The binder covered a mostly helical surface of a TerB family tellurite resistance protein from Micromonosporaceae, where hydrophobic patches were bordered by charged side chains and short loops.

Target sequence: MIAYIRTMVKGEHAENDRIEARLDDQGWEGFGTLLGAVFYFAVNRRFPDGASPDEVIRFVSEMRRMTTGGPETDATSAEKLIMAALDPSIDTDIDPHVAGRVQGLTILHTLGADTVSDEELDALLTEAAALASRI

Starting 76-residue minibinder: KRRLDLFGGKLTKEEKERIISFVEKIDKKMKKGFIKENAHLSKEEIEKKLKDKKFDPARYNFKELQEEVRKSFKNQ

Structure prediction before any mutation:
């Protein structure tokens, strides 16, 4: 299942399609927990010492501009979800569809387009999968 | 300053619990969203779908996003 996320963020569309077909047949159970763990790690990698609200606002503004689905994504909801990944005291009531979009776009923005080495990406995905397996 | 690649076996118990708690909250939101969006289905149909190993509420929402992500790689 980590190969599906890896090929998505690297733009390897043909292999991503083959893995998707395999998962459609084998099952998608656990995808949400993996996606959440990857999102958490991506945010904390970008902001290893945390972030001010202003830093998160600027990050979300850039993400929305730089991704195709970004302009249609609610900025306030994105800011809240990202802040919640950095600060456990923050708990927000966010539309599930918006939460799903924010997770996917944030993962693409922080880990995609050669922003990380293949080794760093695989280490992140492997650790995220290990944690997700415990949930 | 904490590095994510250093987390691969060096995460504290507290850090692991924070990650798990965060992910569980998101998973619950995704399940609730699926139930609300499919309120026209019977309780039995919803329960059957949520127990189906081929189904995941987050995957259900992710399909539309995948098309948008691929458009971001346009001409690559």
């Amino acid at each position: 299942m980590i190969a599906y996320i890896r090929t998505m963020v690297k733009g390897e569309h043909a292999e991503n399609d083959r893995i998707e077909a395999r998962l459609d047949d084998q099952g998608w159970e656990g995808f949400g927990t993996l996606l959440g763990a990857v999102f958490y790690f991506a945010v904390n990698r970008r902001f290893p010492d945390g972030a001010s609200p202003d830093e998160v606002i600027r990050f979300v503004s850039e993400m929305r501009r730089m991704t195709t689905g970004g302009p249609e994504t609610d900025a306030t909801s994105a800011e809240k979800l990202i802040m919640a990944a950095l600060d456990p005291s923050i708990d927000t009531d966010i539309d599930p569809h918006v939460a799903g979009r924010v997770q996917g776009l944030t993962i693409l923005h922080t880990l995609g387009a050669d922003t990380v080495s293949d080794e760093e990406l695989d280490a992140l995905l492997t650790e995220a999968a290990a944690l997700a397996s415990r949930i | 300053k904490r590095r994510l690649d250093l987390f691969g076996g060096k995460l504290t118990k507290e850090e692991k619990e924070r990650i798990i708690s965060f992910v569980e909250k998101i998973d619950k939101k995704m399940k609730k969203g699926f139930i609300k969006e499919n309120a026209h289905l019977s309780k039995e149909e919803i329960e059957k779908k949520l127990k189906d190993k081929k189904f995941d509420p987050a995957r259900y929402n992710f399909k539309e996003l995948q098309e948008e992500v691929r458009k971001s790689f346009k001409n690559q």

All structures and binding outcomes here were predicted from models, and none was measured. The binder's first helix lay across the target's Gly36, Ala37 and Tyr40, its third helix ran from the target's Phe31 toward Leu108, and the loop before that helix followed target residues 27 to 32. Each step changed the incumbent, the best design up to that point, and was compared with it.

The first step was V23H. The binder's Val23, in the first helix, sat against the target's Thr33, Gly36, Ala37 and Ile135. The variant's predicted affinity decreased. Histidine kept those neighbours and hydrogen-bonded to the backbone of target Thr33 and Ala37, but a larger, polar ring probably suited this close-fitting spot less well than valine.

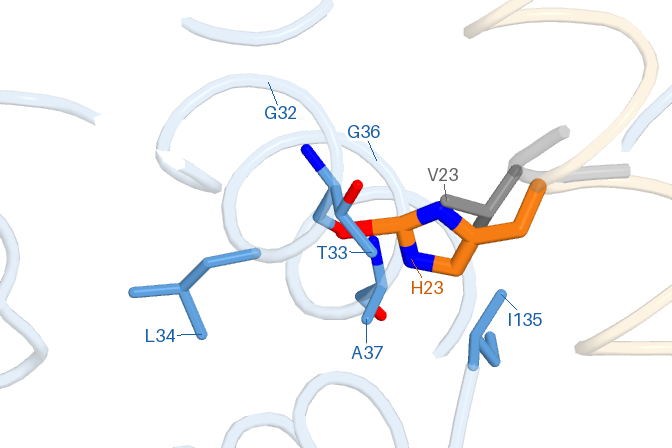
V23H beside target Thr33, Gly36, Ala37 and Ile135, with the old side chain gray, the new one orange and target residues blue. Dashes in these pictures mark polar contacts in a single prediction; the text goes by what most predictions agree on, which may be fewer bonds.

I26Y, E37S and F62E came together. Binder Ile26 grazed target Leu81 and Gln103, Glu37 hydrogen-bonded to target His97, and Phe62, in the third helix, rested on target Tyr4, Met8, Phe31 and Leu35. Modelled affinity came out far behind the incumbent's, and no reliable pose emerged. A carboxylate in the hydrophobic site of Phe62 was a plausible cause, though it was not tested alone.

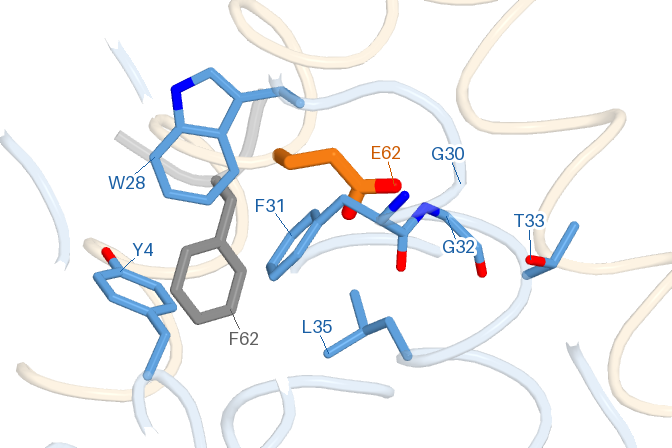
F62E overlaid on the earlier pose, near target Tyr4, Phe31 and Leu35.

F7Y, K54S and D56I were all loop changes. Binder Phe7 had no steady partner, Lys54 touched target Gly27, and Asp56 lay against target Trp28 and Phe31 while hydrogen-bonding to the backbone of Gly30, Phe31 and Gly32. The prediction was a far worse binder, with no dependable placement. Isoleucine could not supply aspartate's side-chain hydrogen bonds, which may have mattered, although the other changes could have contributed.

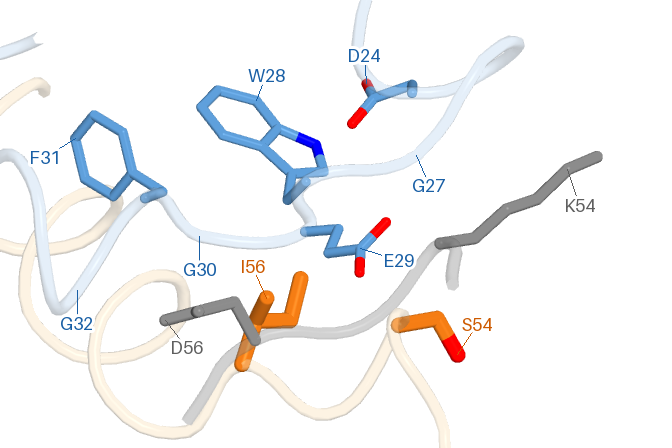
D56I and K54S along target residues Gly27 to Gly32.

E68T replaced a third-helix glutamate that formed a salt bridge with target Arg101 but also sat near the like charge of target Glu72. Judged against the incumbent, it conferred diminished predicted binding. Threonine only brushed target Thr68, Gly69 and Arg101, suggesting that the salt bridge was worth more than relief from the repulsion.

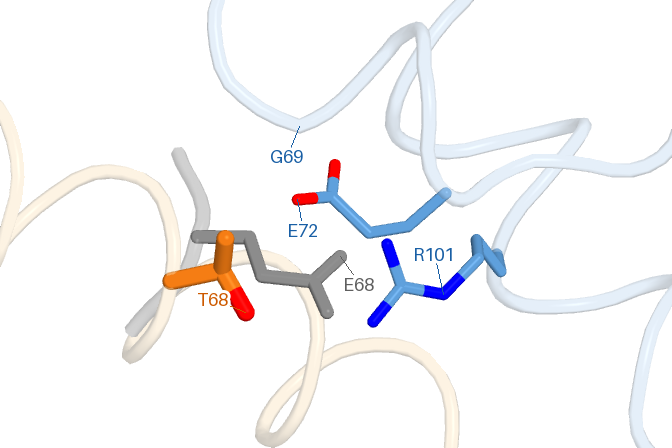
E68T with target Gly69, Glu72 and Arg101.

The next step combined R18W, R59N and F62V. Binder Arg18 lightly touched target Tyr40, Leu86 and Pro88. Binder Arg59 hydrogen-bonded to target Tyr4, paired with Glu20 and lay on Trp28 and Phe31, beside the hydrophobic site of the binder's Phe62. Computed affinity fell sharply, and the pose was uncertain. Shortening residues 59 and 62 probably removed both charge pairing and packing, but the added tryptophan's part was unknown.

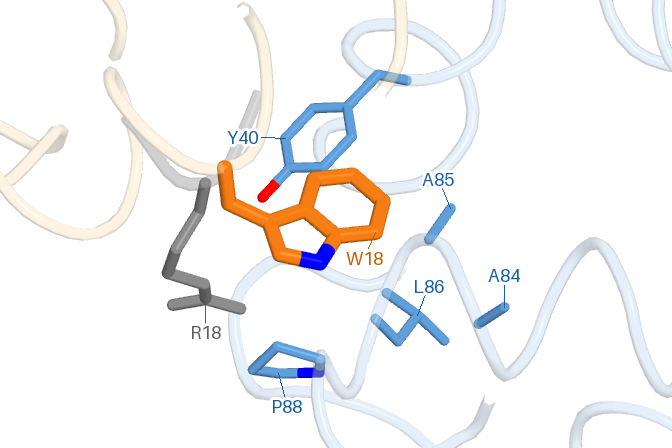
R18W overlaid on the earlier pose, near target Tyr40, Leu86 and Pro88.

E68R returned to the binder glutamate paired with target Arg101. Its predicted affinity came out behind the incumbent's, and the model could not place the variant with confidence. Arginine might have complemented target Glu72, but would have faced Arg101 with a like charge. Together with E68T, this suggested that the position needed an acid.

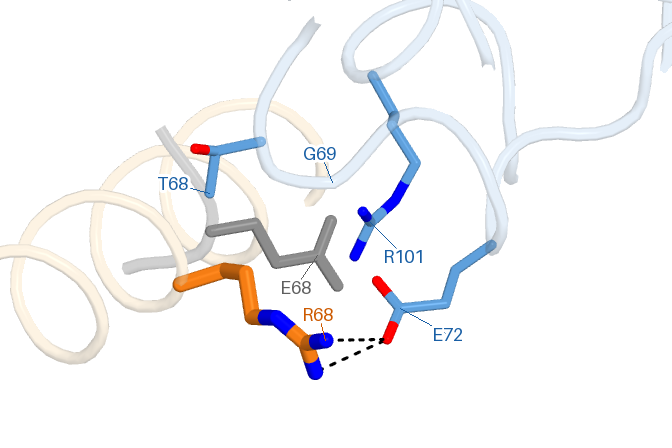
E68R among target Thr68, Gly69, Glu72 and Arg101.

K71R changed a lysine late in the third helix that rested on target Thr68. The prediction was essentially no change in binding, and the incumbent stayed. Arginine made the same contact, so either long, basic side chain seemed to serve.

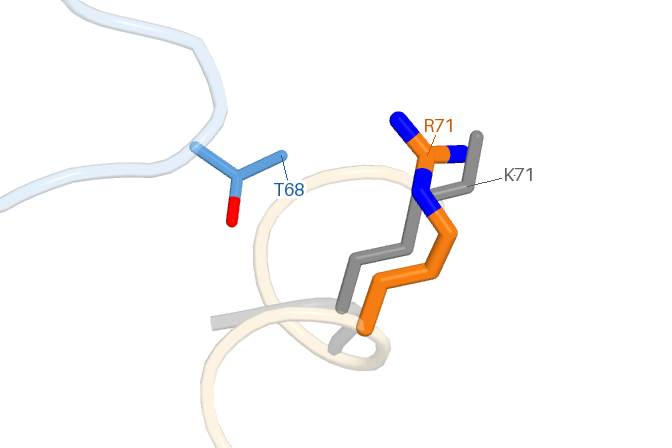
K71R next to target Thr68.

D5Y, I26M and Q66Y followed. Binder Asp5 had no steady contact, Ile26 grazed target Leu81 and Gln103, and Gln66, in the third helix, hydrogen-bonded to target Tyr4, Asn16 and Glu20. The set conferred improved predicted binding and became the incumbent. Binder Tyr5 found no lasting partner, Met26 settled against target Leu81, and Tyr66 packed against target Tyr4 and Asn16, keeping a hydrogen bond to the latter. The added packing may have outweighed the loss of the salt bridge between binder Lys63 and target Glu20, but no single change could be credited.

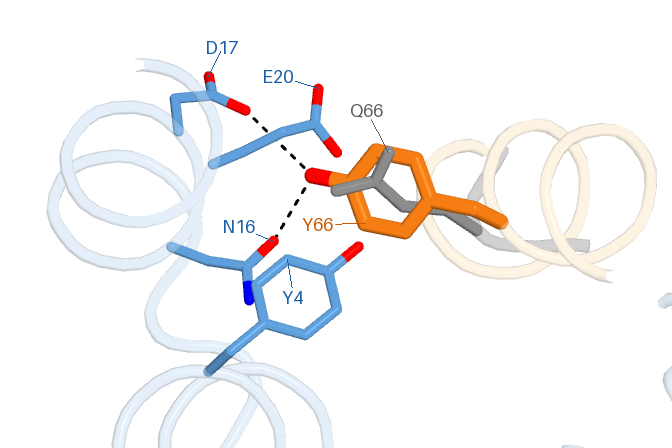
Q66Y with target Tyr4, Asn16, Asp17 and Glu20.

R59I, F62H and V69G all fell in the third helix. Binder Arg59 still engaged target Tyr4, Glu20, Trp28 and Phe31; Phe62 lay on target Met8, Phe31, Leu35 and Gly104; and Val69 touched target Leu108. The variant's modelled affinity decreased. Ile59 had no steady contact, His62 retained only target Phe31, and Gly69 scarcely reached target Leu108. The loss was probably shared, and glycine may also have loosened the helix.

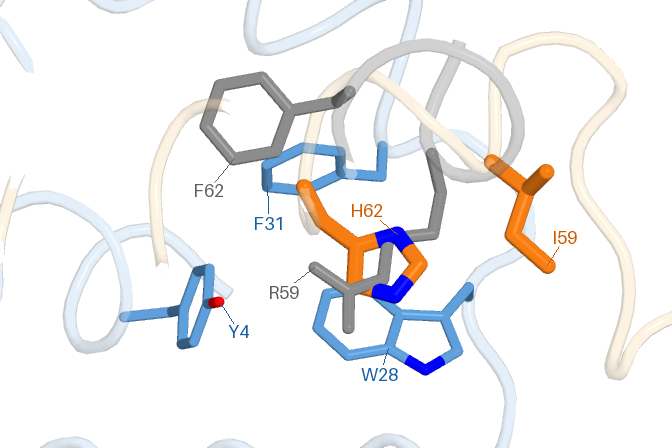
F62H and R59I near target Tyr4, Trp28 and Phe31, with the old binder overlaid on the new pose.

G9N altered a loop glycine with no steady contact on the target. Predicted affinity came out about even, and the change was not kept. Asparagine found no partner either, consistent with a position outside the interface.

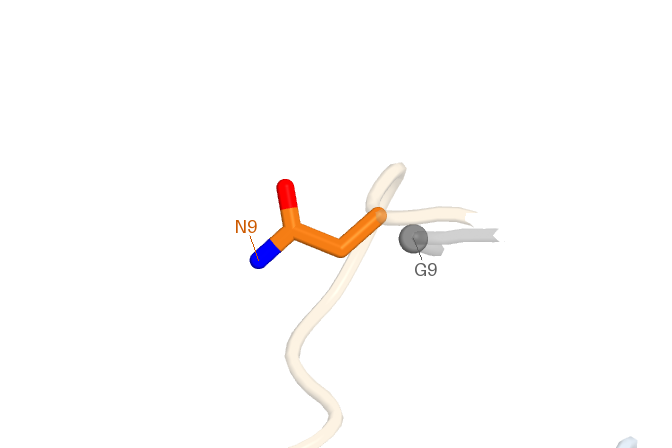
G9N, with no target residue close enough to be drawn.

K25R replaced a first-helix lysine that just reached target Pro88. The model indicated about the same binding, so the incumbent stood. Arginine gained a salt bridge with target Asp91, while binder Val69 lost contact with target Leu108. The two may have offset each other, or the new charge pair may have been too exposed to add much.

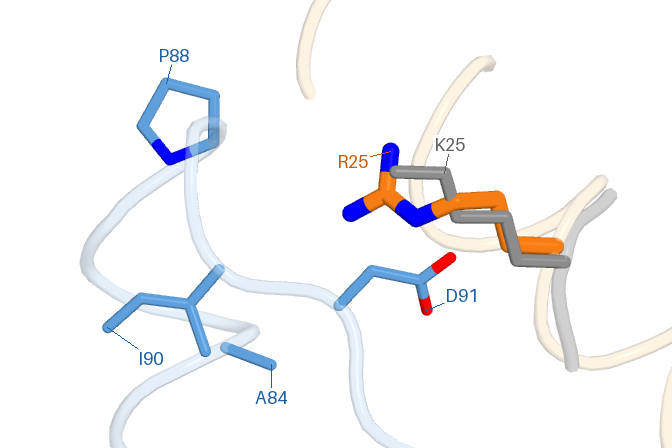
K25R near target Pro88 and Asp91.

L65E changed a third-helix leucine that lay against target Arg101, Gly104 and Leu105. It conferred improved computed binding and was carried forward. Glutamate gave up the glycine and leucine contacts but stayed against target Arg101 and formed a salt bridge with it. Matching that charge apparently counted for more than the lost hydrophobic packing.

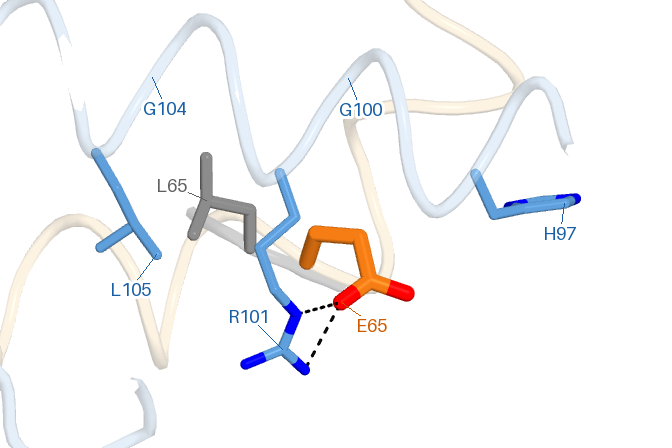
L65E with target Arg101, Gly104 and Leu105.

N61F replaced a third-helix asparagine that touched target Pro96 and His97 and hydrogen-bonded to His97 through its own backbone. Predicted affinity increased, making this variant the incumbent. Phenylalanine lay on the same residues without the hydrogen bond, and binder Glu65 now also touched target His97. A broad aromatic face probably covered the proline and histidine rings better than a small amide had.

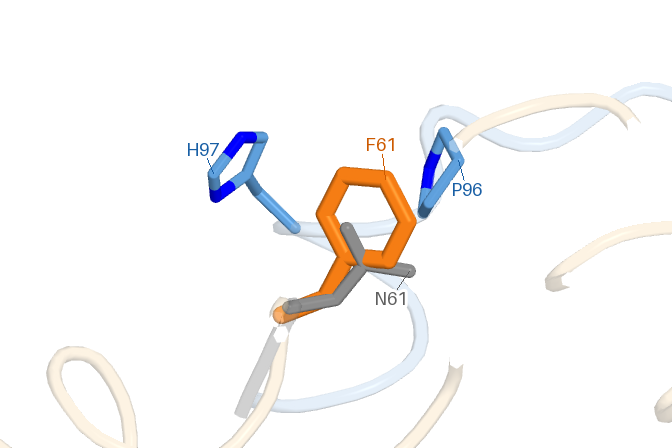
N61F against target Pro96 and His97.

L4M, K16R and F55D were made together. Binder Leu4 had no steady contact by then, Lys16 in the first helix sat near the like charge of target Arg134, and loop residue Phe55 skimmed target Trp28 and Glu29. Modelled affinity came out far behind, with no trustworthy pose. Such light contacts explained little of the loss. Aspartate might have disturbed the loop or repelled target Glu29, but the changes were not separated.

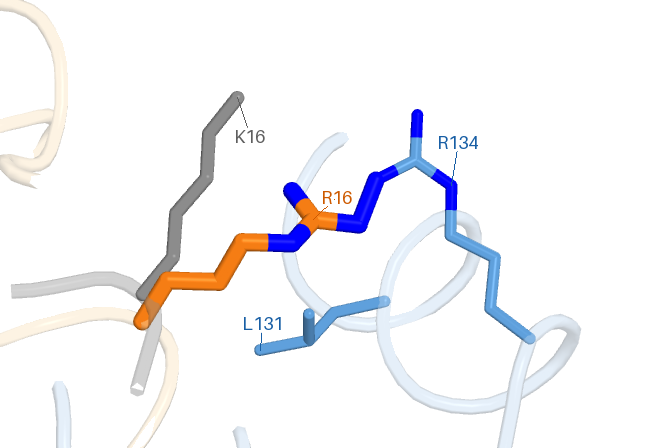
K16R near target Leu131 and Arg134.

E65Q removed the charge from the binder glutamate that touched target His97 and paired with Arg101. The prediction was a worse binder. Glutamine kept the packing, but offered target Arg101 a neutral hydrogen bond in place of the salt bridge. Since glutamate had outdone both leucine and the similarly shaped glutamine, its charge was the likely advantage.

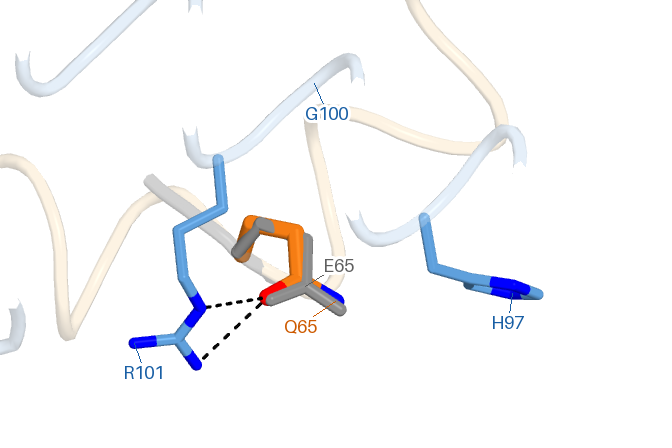
E65Q with target His97, Gly100 and Arg101.

Another step joined M26N, F61L and F62Q. Binder Met26 rested on target Leu81, Phe61 on target Pro96 and His97, and Phe62 on target Met8, Phe31, Leu35, Gly100 and Gly104. The set greatly diminished predicted binding and left the pose unresolved. Each change shrank a nonpolar side chain or made it polar, so lost packing was a reasonable explanation, though it could not be apportioned.

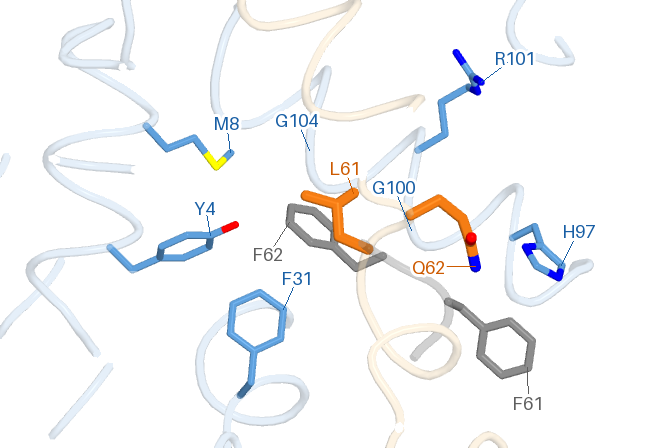
F62Q and F61L overlaid on the earlier pose, near target Met8, Phe31, His97 and Gly100.

R3K changed an arginine near the binder's N-terminus that had no steady target partner. Computed affinity was roughly maintained, and the change was not adopted. Lysine preserved the charge and likewise stayed free of lasting contacts.

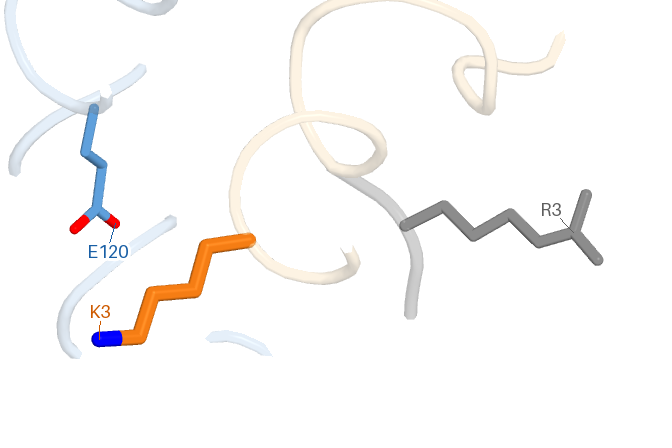
R3K near target Glu120, with the old binder overlaid on the new pose.

K53F replaced a loop lysine whose backbone hydrogen-bonded to the backbone of target Trp28 and Glu29. Predicted affinity came out far behind the incumbent's, and no convincing pose was found. Phenylalanine could in principle have made the same bonds, so the contacts did not explain the result. It may have altered the loop's shape, or forfeited a general attraction to this acidic stretch of the target.

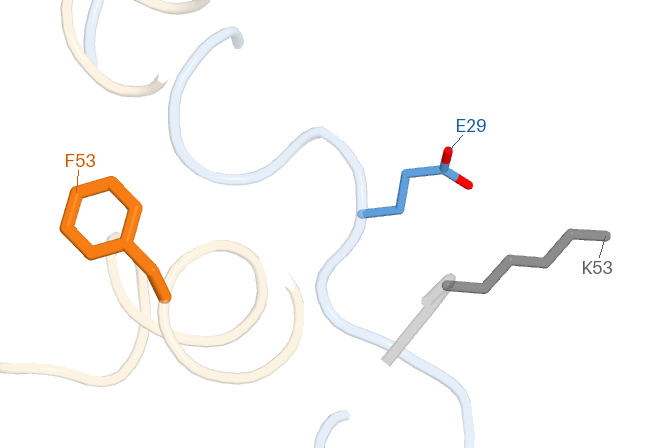
K53F overlaid on the earlier pose, beside target Glu29.

K54I changed the neighbouring binder lysine, which touched target Gly27 and hydrogen-bonded to the backbone of target Asp25. The prediction was a far worse binder, without a settled pose. Isoleucine, like the serine tried earlier in combination, lacked lysine's reach and charge, which may have helped hold this loop against the target.

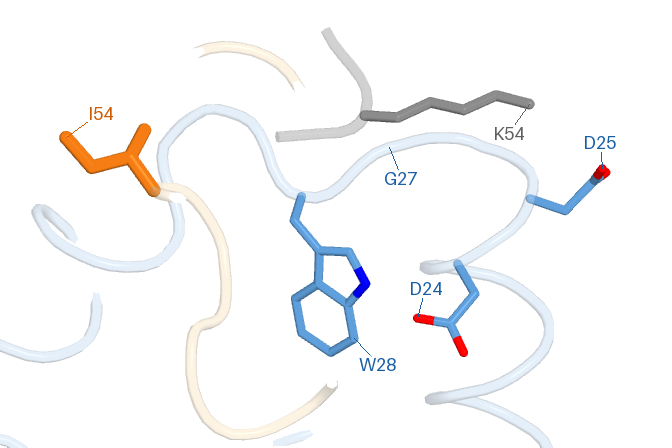
K54I overlaid on the earlier pose, near target Asp24, Asp25, Gly27 and Trp28.

The best design overall carried D5Y, I26M, N61F, L65E and Q66Y. It was predicted to bind far better than the starting design, and its interface was modelled with confidence.

Final sequence: KRRLYLFGGKLTKEEKERIISFVEKMDKKMKKGFIKENAHLSKEEIEKKLKDKKFDPARYFFKEEYEEVRKSFKNQ

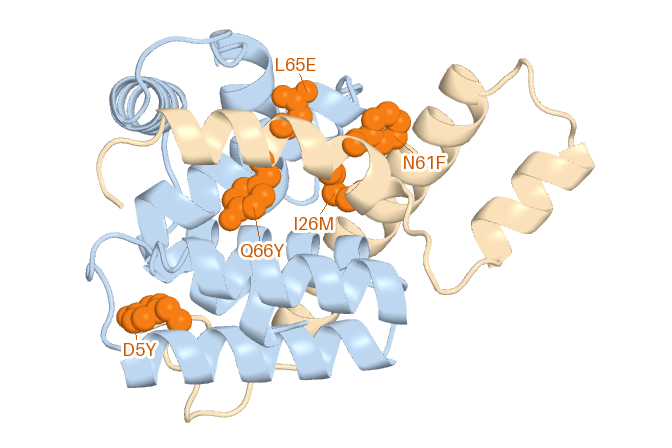
The final complex, with the target pale blue, the binder pale orange and side chains that differ from the start shown as orange spheres.

The predictions favored acids at binder positions 65 and 68, both facing target Arg101, and an aromatic ring at 61 over target Pro96 and His97. They also favored a small hydrophobic residue at 23 against target Gly36 and Ala37, and lysines at 53 and 54 along the target's acidic loop. Each of these preferences rested on single changes.

Combined changes gave less direct support for binder Phe62 in the site around target Met8, Phe31 and Leu35, Arg59 opposite target Glu20, and Asp56 against the backbone of target residues 30 to 32. The same held for Met26 on target Leu81, Tyr66 on target Tyr4 and Asn16, and Val69 near target Leu105. Binder Ile19 and Phe22 covered the patch around target Tyr40, but were never varied.

The modelled results argued against neutral or basic replacements for the acids facing target Arg101, a bulky polar residue at binder position 23, and hydrophobic replacements at 53 or 54. Every set that made Phe62 smaller or more polar also fared worse. The mild changes at binder positions 3, 9, 25 and 71 made little predicted difference.